# Design review of a nanobody against a plant acyltransferase domain protein

A glutamate on one of the target's loops is the most distinctive residue of this site, surrounded in the starting model by side chains from the nanobody's framework, CDR2 and CDR3. The target is a UDP N-acetylglucosamine O-acyltransferase C-terminal domain-containing protein from flowering plants (Mesangiospermae), and the binder is a VHH of 118 residues. All structures and binding outcomes here are computed predictions, not measurements.

Target sequence: MRALVKVGGKRLSSALSSLSSPYIRRFCSSLNSGSVHPSANVHPNAVLGQGVSIGPFCTVGSSAKVGNGCRLYPGSHIFGNTEVGERCVLLTGAIVGDDLPGRTVLGCDNVIGHHAVVGVKCQDLKYKSGDECFLDVGDNNDIREHTSIHRSSKSSDITAIGNNNLIMGSCHIAHDCKIGNNIIFANNTLLAGHVVVEIRSLRKAYQKIFMPADENSGDFEERISHVELHAELAHIPAVRSMVQSIRDSFEGKRRGICKFRHWNGS

Starting nanobody: EVQLVESGGGLVQPGGSLRLSCTASGMDFSYISMGWYRQAPGNQRELAATIYDNGATYYADSVKGRFTISRDKNTVYLQMNSLKPEDTAVYYCHLRLIYGRAGVSEYWGQGTQVTVSS

This is the structural model for those sequences.
Amino acid sequence: MRALVKVGGKRLSSALSSLSSPYIRRFCSSLNSGSVHPSANVHPNAVLGQGVSIGPFCTVGSSAKVGNGCRLYPGSHIFGNTEVGERCVLLTGAIVGDDLPGRTVLGCDNVIGHHAVVGVKCQDLKYKSGDECFLDVGDNNDIREHTSIHRSSKSSDITAIGNNNLIMGSCHIAHDCKIGNNIIFANNTLLAGHVVVEIRSLRKAYQKIFMPADENSGDFEERISHVELHAELAHIPAVRSMVQSIRDSFEGKRRGICKFRHWNGS
Amino acid sequence: EVQLVESGGGLVQPGGSLRLSCTASGMDFSYISMGWYRQAPGNQRELAATIYDNGATYYADSVKGRFTISRDKNTVYLQMNSLKPEDTAVYYCHLRLIYGRAGVSEYWGQGTQVTVSS
């Protein structure tokens, strides 16, 4: 909708067509529920959705695509080949993406906290300069202040974060991690590369140990060993911790931890 | 099952031009990028140019302004102008597929030689 308003005797169509005018830019931004501050550096090739609000001293690079309703707080930046979904919020000092080859994608309704860095080059010493690296972040993630999330370490892999996660302050998610949905990381959680954190994986491991679907799945000890040797599950820290806790309960003298479960029947 | 067929290499004088092409065939996949890597004798393989599914492009500093990457469906082209002896290398077509957030698969052509010499 073009708001054609006559102000004084001057033709407003000329003033409205001039997006260089500070008054027209502010007025037009208000009509679209968004604004681009004059001291922001938004490249002409950047693609901004409707209702995008960009504060002072922000940078939005030439290959950026910013979804409808996003809000960039002062001094936040979007670098490189980066796509940000609808209604995301970048708080002061947040950085999303990197000018290096690759791609960073964030879904909708993510909040990137103060001075968080999401989608930058990994720290892996095997990274080769010029390799394309990738990060994919889903929807509804709350990534708190000073958290760092790195792209993959090589072009054959991706760092991936699912939906509805709370990543508390000062966390680090290294290259090639695979984070599921509905995960909460306490402050200062530091993941090394290639870590997989998945609620479903923990549940799957629990089910294999305590709730076998196949009557020929073996006894309790055999099922524990199967998880410990499982190609996908054995590498997951949460699964390893659960297995270790179960193993510790067999040592006896634990605070009421039973050495066996009723459904084991063996 | 994904296969990459490359063409367009050859011998050219400094200042000349070549156009490489690469056609992907195989299963019906969505892909993230197609592009060209190159490897000169004694050097590591390096990215020359890539084009992403959203149309964004990337060029190595050594080729920026002289090379142009483009895509038509499953075919990627590299227009190489103002060629220098330093551009002599085997050029490898590269395709990257993504399967949601589960992983990335990449595919390589067999390579096509580009030689720039007097």

Numbering runs sequentially along each chain and follows no antibody scheme. The glutamate, target Glu132, accepts hydrogen bonds from binder Tyr37, Thr50 and Tyr52 and forms a salt bridge with binder Arg96. Elsewhere, CDR2 meets target Asn81 and the stretch from Pro101 to Arg103, while CDR3 lies against target Phe134, Asp136, Ala160 and the stretch from Ser155 to Ile158. This starting design is the first lead.

1. Binder Ser33 to Asn in CDR1, with Val104 to Thr in CDR3, gives a predicted loss. In the current lead, Ser33 only grazes target Glu132, and Val104 rests against target Ser156, Asp157 and Ile158. The mutant cannot be placed reliably, so its contacts are unknown. Asparagine may crowd the glutamate's surroundings, or threonine may bring a hydroxyl to a spot better suited to a methyl group, but the two effects cannot be separated.

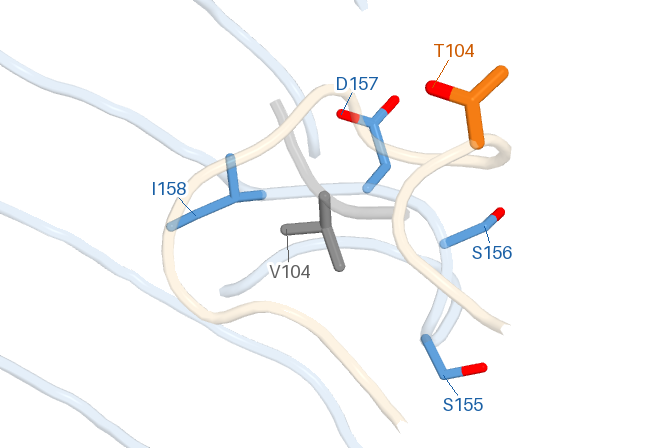
Val104 to Thr, overlaid on the lead's pose beside target Ser155 to Ile158, with the old side chain in gray, the new one in orange and target residues in blue. Throughout, dashed lines are the polar contacts of just the one model drawn; some don't hold up in repeat predictions, and the text doesn't count them.

2. With Tyr52 to Ser in CDR2 and Glu106 to Tyr in CDR3, the modelled interface deteriorates. Binder Tyr52 lies against target Gly102 and hydrogen bonds to its backbone and to target Glu132, while binder Glu106 hydrogen bonds to target Ser155. No dependable pose emerges for the mutant. Serine is probably too short to make the tyrosine's contacts, although the new ring at 106 could also contribute.

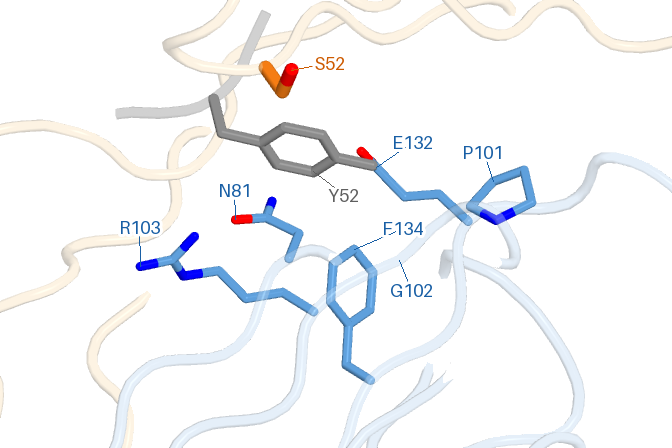
Tyr52 to Ser among target Asn81, Gly102, Glu132 and Phe134.

3. Ser33 to Asp together with Tyr52 to Trp is computed to be unfavorable, and the starting design remains the lead. The mutant's position on the target is uncertain. Both original side chains lie near target Glu132, so aspartate could introduce charge repulsion, while tryptophan adds bulk and lacks the tyrosine's hydrogen bonding hydroxyl. Either could account for the result.

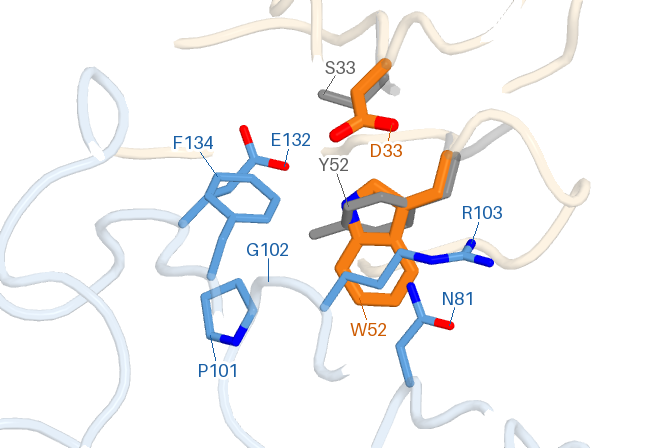
Tyr52 to Trp and Ser33 to Asp, overlaid on the lead's pose near target Gly102, Arg103, Glu132 and Phe134.

4. Ala56 to Asn in CDR2 and Ala102 to Tyr in CDR3 produce a large predicted gain. Both alanines sit at the very edge of contact. Binder Asn56 now fits against target Ser63 and Asn81, hydrogen bonding to Asn81 and the Ser63 backbone. Binder Tyr102 lies on target Ala160 and Lys178 and hydrogen bonds to the backbone of Ile179. Further packing appears elsewhere, including binder Ile32 against target Phe134 and binder Asn54 against target Lys65. Each larger side chain seems to reach previously unused surface, though neither can take the credit alone. Both are carried forward.

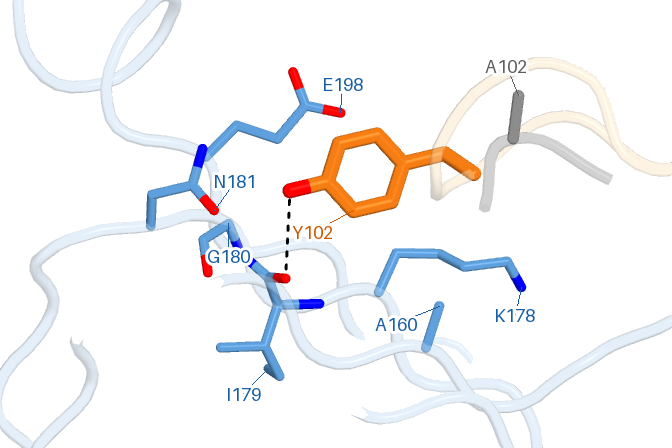
Ala102 to Tyr with target Ala160, Lys178, Ile179 and their neighbors.

5. The modelled interface improves with Tyr58 to Trp in CDR2 and Ile98 to Arg in CDR3. Tryptophan covers target Pro101 as tyrosine does, a common pairing of an aromatic ring with proline. Where isoleucine only skims target Asp136 and Ile158, binder Arg98 presses against both and forms a salt bridge with Asp136, although it also comes close to the positive charge of target Arg103. The gain could come from the new bridge, the broader ring or both. This mutant becomes the current lead.

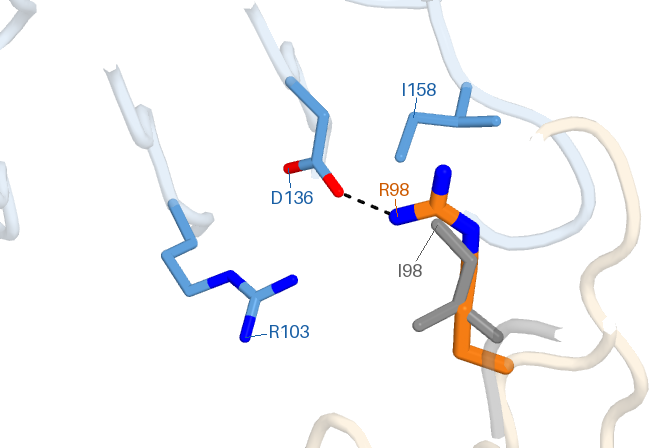
Ile98 to Arg beside target Arg103, Asp136 and Ile158.

6. Glu106 to Ala in CDR3 leaves the prediction essentially unchanged. Alanine keeps the contact with target Ser156 but gives up the hydrogen bond to Ser155. Other contacts rearrange, with binder Tyr52, for example, trading target Asn81 for Phe134. The hydrogen bond appears dispensable in this lead, or else the rearrangements offset its loss. The lead keeps Glu106.

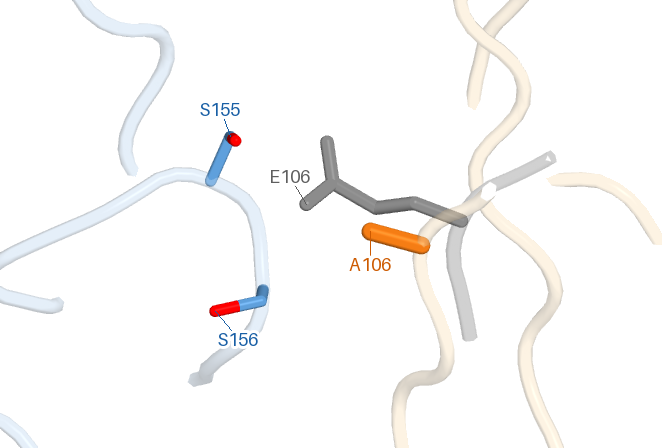
Glu106 to Ala next to target Ser155 and Ser156.

7. Asn56 to Glu in CDR2 brings a predicted loss. Glutamate still touches target Ser63 and Asn81 and makes a hydrogen bond to Ser63, but the bonds to the Ser63 backbone and to Asn81 disappear. Binder Asn54 also loses its packing against target Lys65 while gaining some against Arg103. A short amide that can both donate and accept hydrogen bonds probably suits this polar patch better than a longer carboxylate that can only accept them.

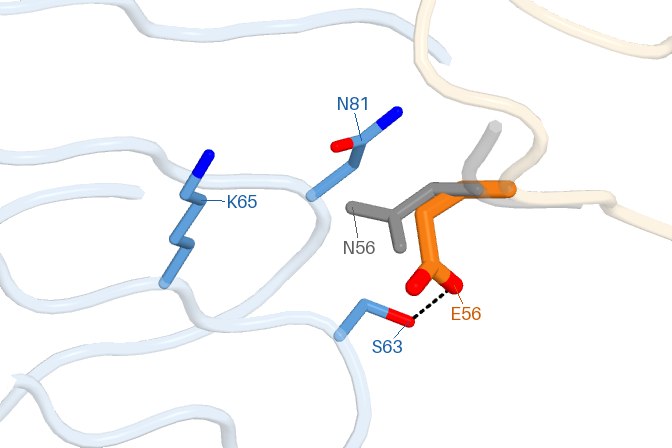
Asn56 to Glu with target Ser63, Lys65 and Asn81.

8. Asp53 to Glu and Asn54 to Lys, neighbors in CDR2, are computed to be strongly unfavorable as a pair. In the current lead, Asp53 forms a salt bridge with target Arg103, and Asn54 hydrogen bonds to target Asn81 and Glu83 while lying against Lys65. The mutant has no trustworthy pose. Glutamate keeps the charge but may overshoot the bridge, and lysine removes the amide while placing a positive charge near target Lys65. Neither substitution is kept.

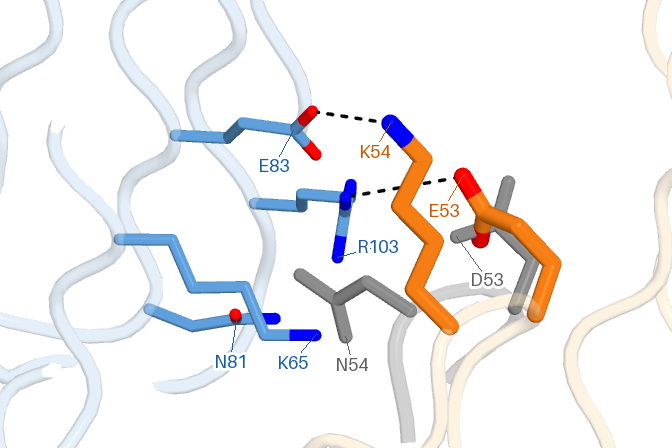
Asp53 to Glu and Asn54 to Lys near target Lys65, Asn81, Glu83 and Arg103.

9. After Asn56 to Gln in CDR2 and Arg101 to Lys in CDR3, the modelled interface deteriorates. Like glutamate, glutamine hydrogen bonds to target Ser63 but loses the bonds to its backbone and to Asn81. Since the amide is retained, this suggests that length matters at 56. However, binder Lys101 also loses the arginine's hydrogen bond to target Asn181 and hardly reaches the surface, so the cost may be shared. The current lead stands.

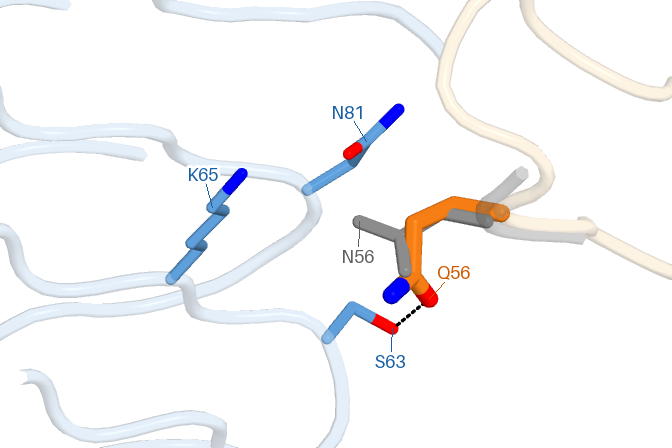
Asn56 to Gln with target Ser63, Lys65 and Asn81.

10. Arg98 to Ser in CDR3 yields a predicted gain. Serine gives up the salt bridge to target Asp136 and only brushes that residue, Ile158 and Trp263, but the like-charge approach to target Arg103 is gone as well. The nanobody shifts on the target. Binder Asn54 gains a backbone hydrogen bond to target Lys65 and packing against Arg103, binder Tyr52 gains packing against target Phe134, and some packing around target Glu132 is lost. Relief of repulsion, or room to settle differently, may outweigh the missing bridge. Ser98 joins the lead.

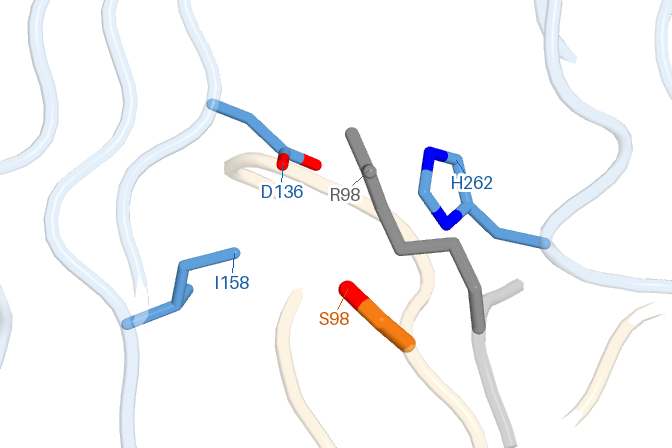
Arg98 to Ser, with the previous binder overlaid on the new pose, near target Asp136, Ile158 and His262.

11. Trp58 to Tyr in CDR2 with Val104 to Ala in CDR3 is computed to be about neutral. Either ring covers target Pro101, whereas alanine retains only a faint contact with Ser156 from the valine's patch on the target. The pose moves, and binder Arg101 loses a salt bridge to target Glu198, while framework residues Gln44 and Leu47 pick up target Lys128 and Pro101, respectively. These exchanges may cancel out. The lead retains Trp58 and Val104.

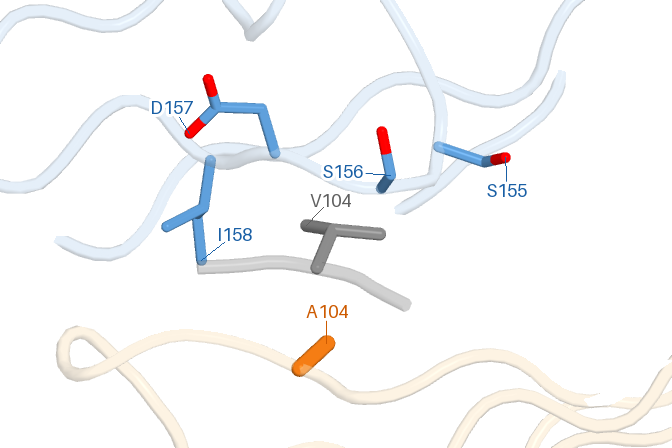
Val104 to Ala beside target Ser155, Ser156, Asp157 and Ile158.

12. Glu106 to Thr in CDR3 results in a predicted loss. Threonine scarcely reaches target Ser155 and Ser156, and the hydrogen bond to Ser155 is lost. As the pose shifts, binder Arg96 loses its bond to the backbone of target Asp157 but gains a salt bridge with Glu132, and binder Tyr99 leaves target Phe210. Because alanine is tolerated at 106 in an earlier lead, the missing Ser155 bond is an incomplete explanation. Threonine's branched shape or the current lead's different pose may matter.

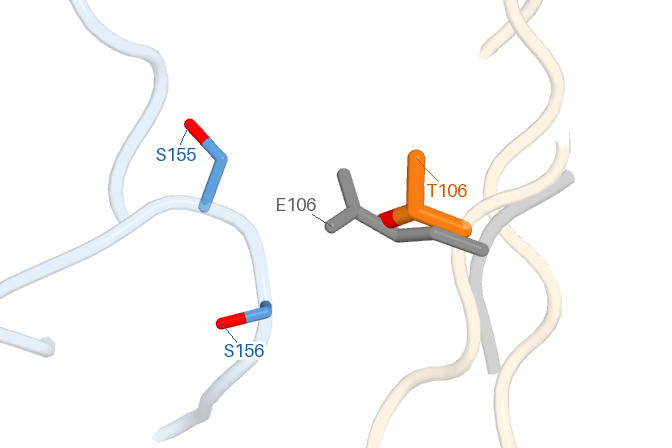
Glu106 to Thr next to target Ser155 and Ser156.

13. With Asp53 to Ser in CDR2, the modelled interface deteriorates sharply. A small neutral side chain cannot replace the aspartate's salt bridge to target Arg103, and the nanobody no longer finds a reliable pose. As the only substitution in this mutant, it isolates the importance of Asp53 and suggests that the charge pair anchors CDR2.

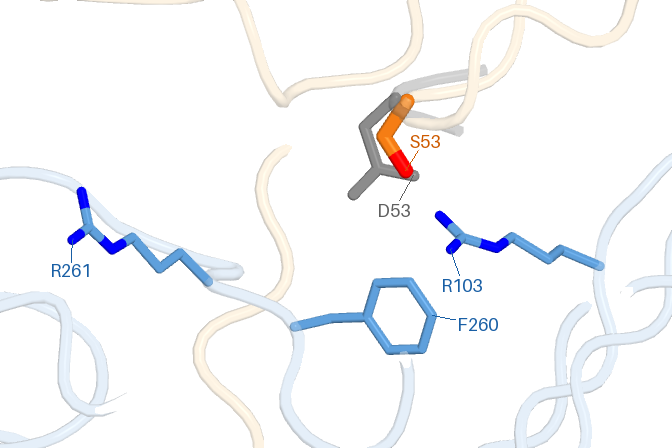
Asp53 to Ser, overlaid on the lead's pose near target Arg103, Phe260 and Arg261.

14. Tyr31 to Phe in CDR1 and Asp53 to Pro in CDR2 give a large predicted loss. Binder Tyr31 rests against target Asn264 in the current lead, but the mutant's placement is too uncertain to show whether phenylalanine does the same. Proline removes the charge facing target Arg103 and may also distort the loop. Losing Asp53 is probably sufficient, which leaves the value of the Tyr31 hydroxyl unknown.

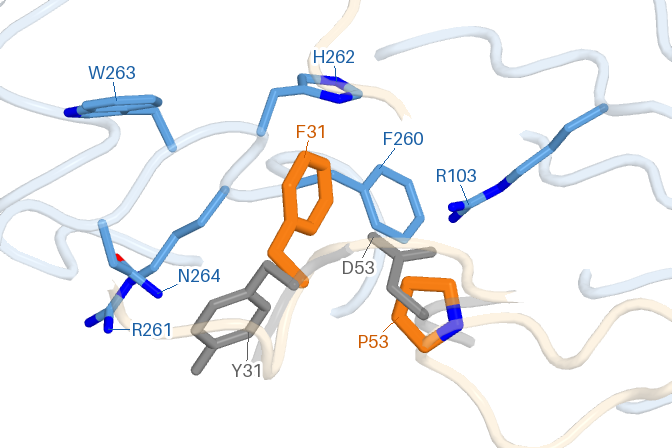
Tyr31 to Phe and Asp53 to Pro, overlaid on the lead's pose with target Arg103 and the stretch from Phe260 to Asn264.

15. Asp53 to Ser combined with Ser105 to Ala in CDR3 is computed to be strongly unfavorable. Binder Ser105 has no consistent contact with the target, and the mutant cannot be positioned with confidence. The result resembles that of Asp53 to Ser alone, so alanine at 105 apparently does not compensate for the lost bridge to target Arg103. The current lead is unchanged.

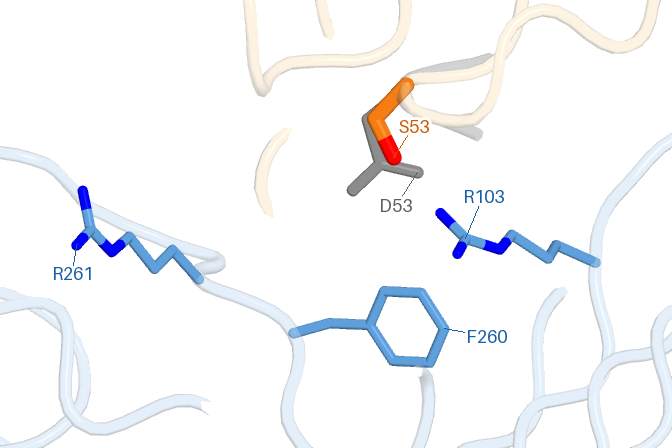
Asp53 to Ser in the double mutant, overlaid on the lead's pose beside target Arg103, Phe260 and Arg261.

The best design is mutant 10, which has a confidently modelled interface and a large predicted gain over the start. Its net substitutions are Ala56 to Asn, Tyr58 to Trp, Ile98 to Ser and Ala102 to Tyr.

Final nanobody: EVQLVESGGGLVQPGGSLRLSCTASGMDFSYISMGWYRQAPGNQRELAATIYDNGNTWYADSVKGRFTISRDKNTVYLQMNSLKPEDTAVYYCHLRLSYGRYGVSEYWGQGTQVTVSS

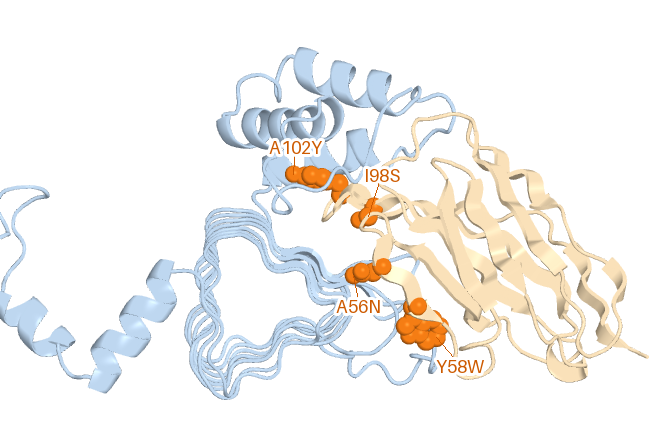
The final complex, with the target in pale blue, the binder in pale orange and side chains that differ from the start as orange spheres.

The predictions favor a closely fitted, polar CDR2, with aspartate at 53 to pair with target Arg103 and asparagine at 56 to bond with target Ser63 and Asn81. They also support Tyr52, which links target Gly102 and Glu132, and Asn54, which meets target Lys65, Asn81 and Glu83, although both are varied only in double mutants. Either tyrosine or tryptophan at 58 covers target Pro101, and framework Tyr37 and Leu47, never varied, contact target Glu132.

In CDR3, the predictions prefer a small neutral serine to arginine at 98. In the final pose, binder Tyr102 has moved onto target helix residues Tyr206, Phe210, Met242 and Ile246, and binder Tyr99 lies against target Phe210, Phe220 and Trp263, so aromatic rings appear to suit this hydrophobic surface. Binder Arg96 bonds to the target backbone at Ser155 and Asp157, and binder Arg101 pairs with target Glu198. Positions 104 and 106 tolerate alanine in the settings tried. The clearest things to avoid for predicted binding are replacing Asp53, lengthening the side chain at 56, and putting threonine at 106.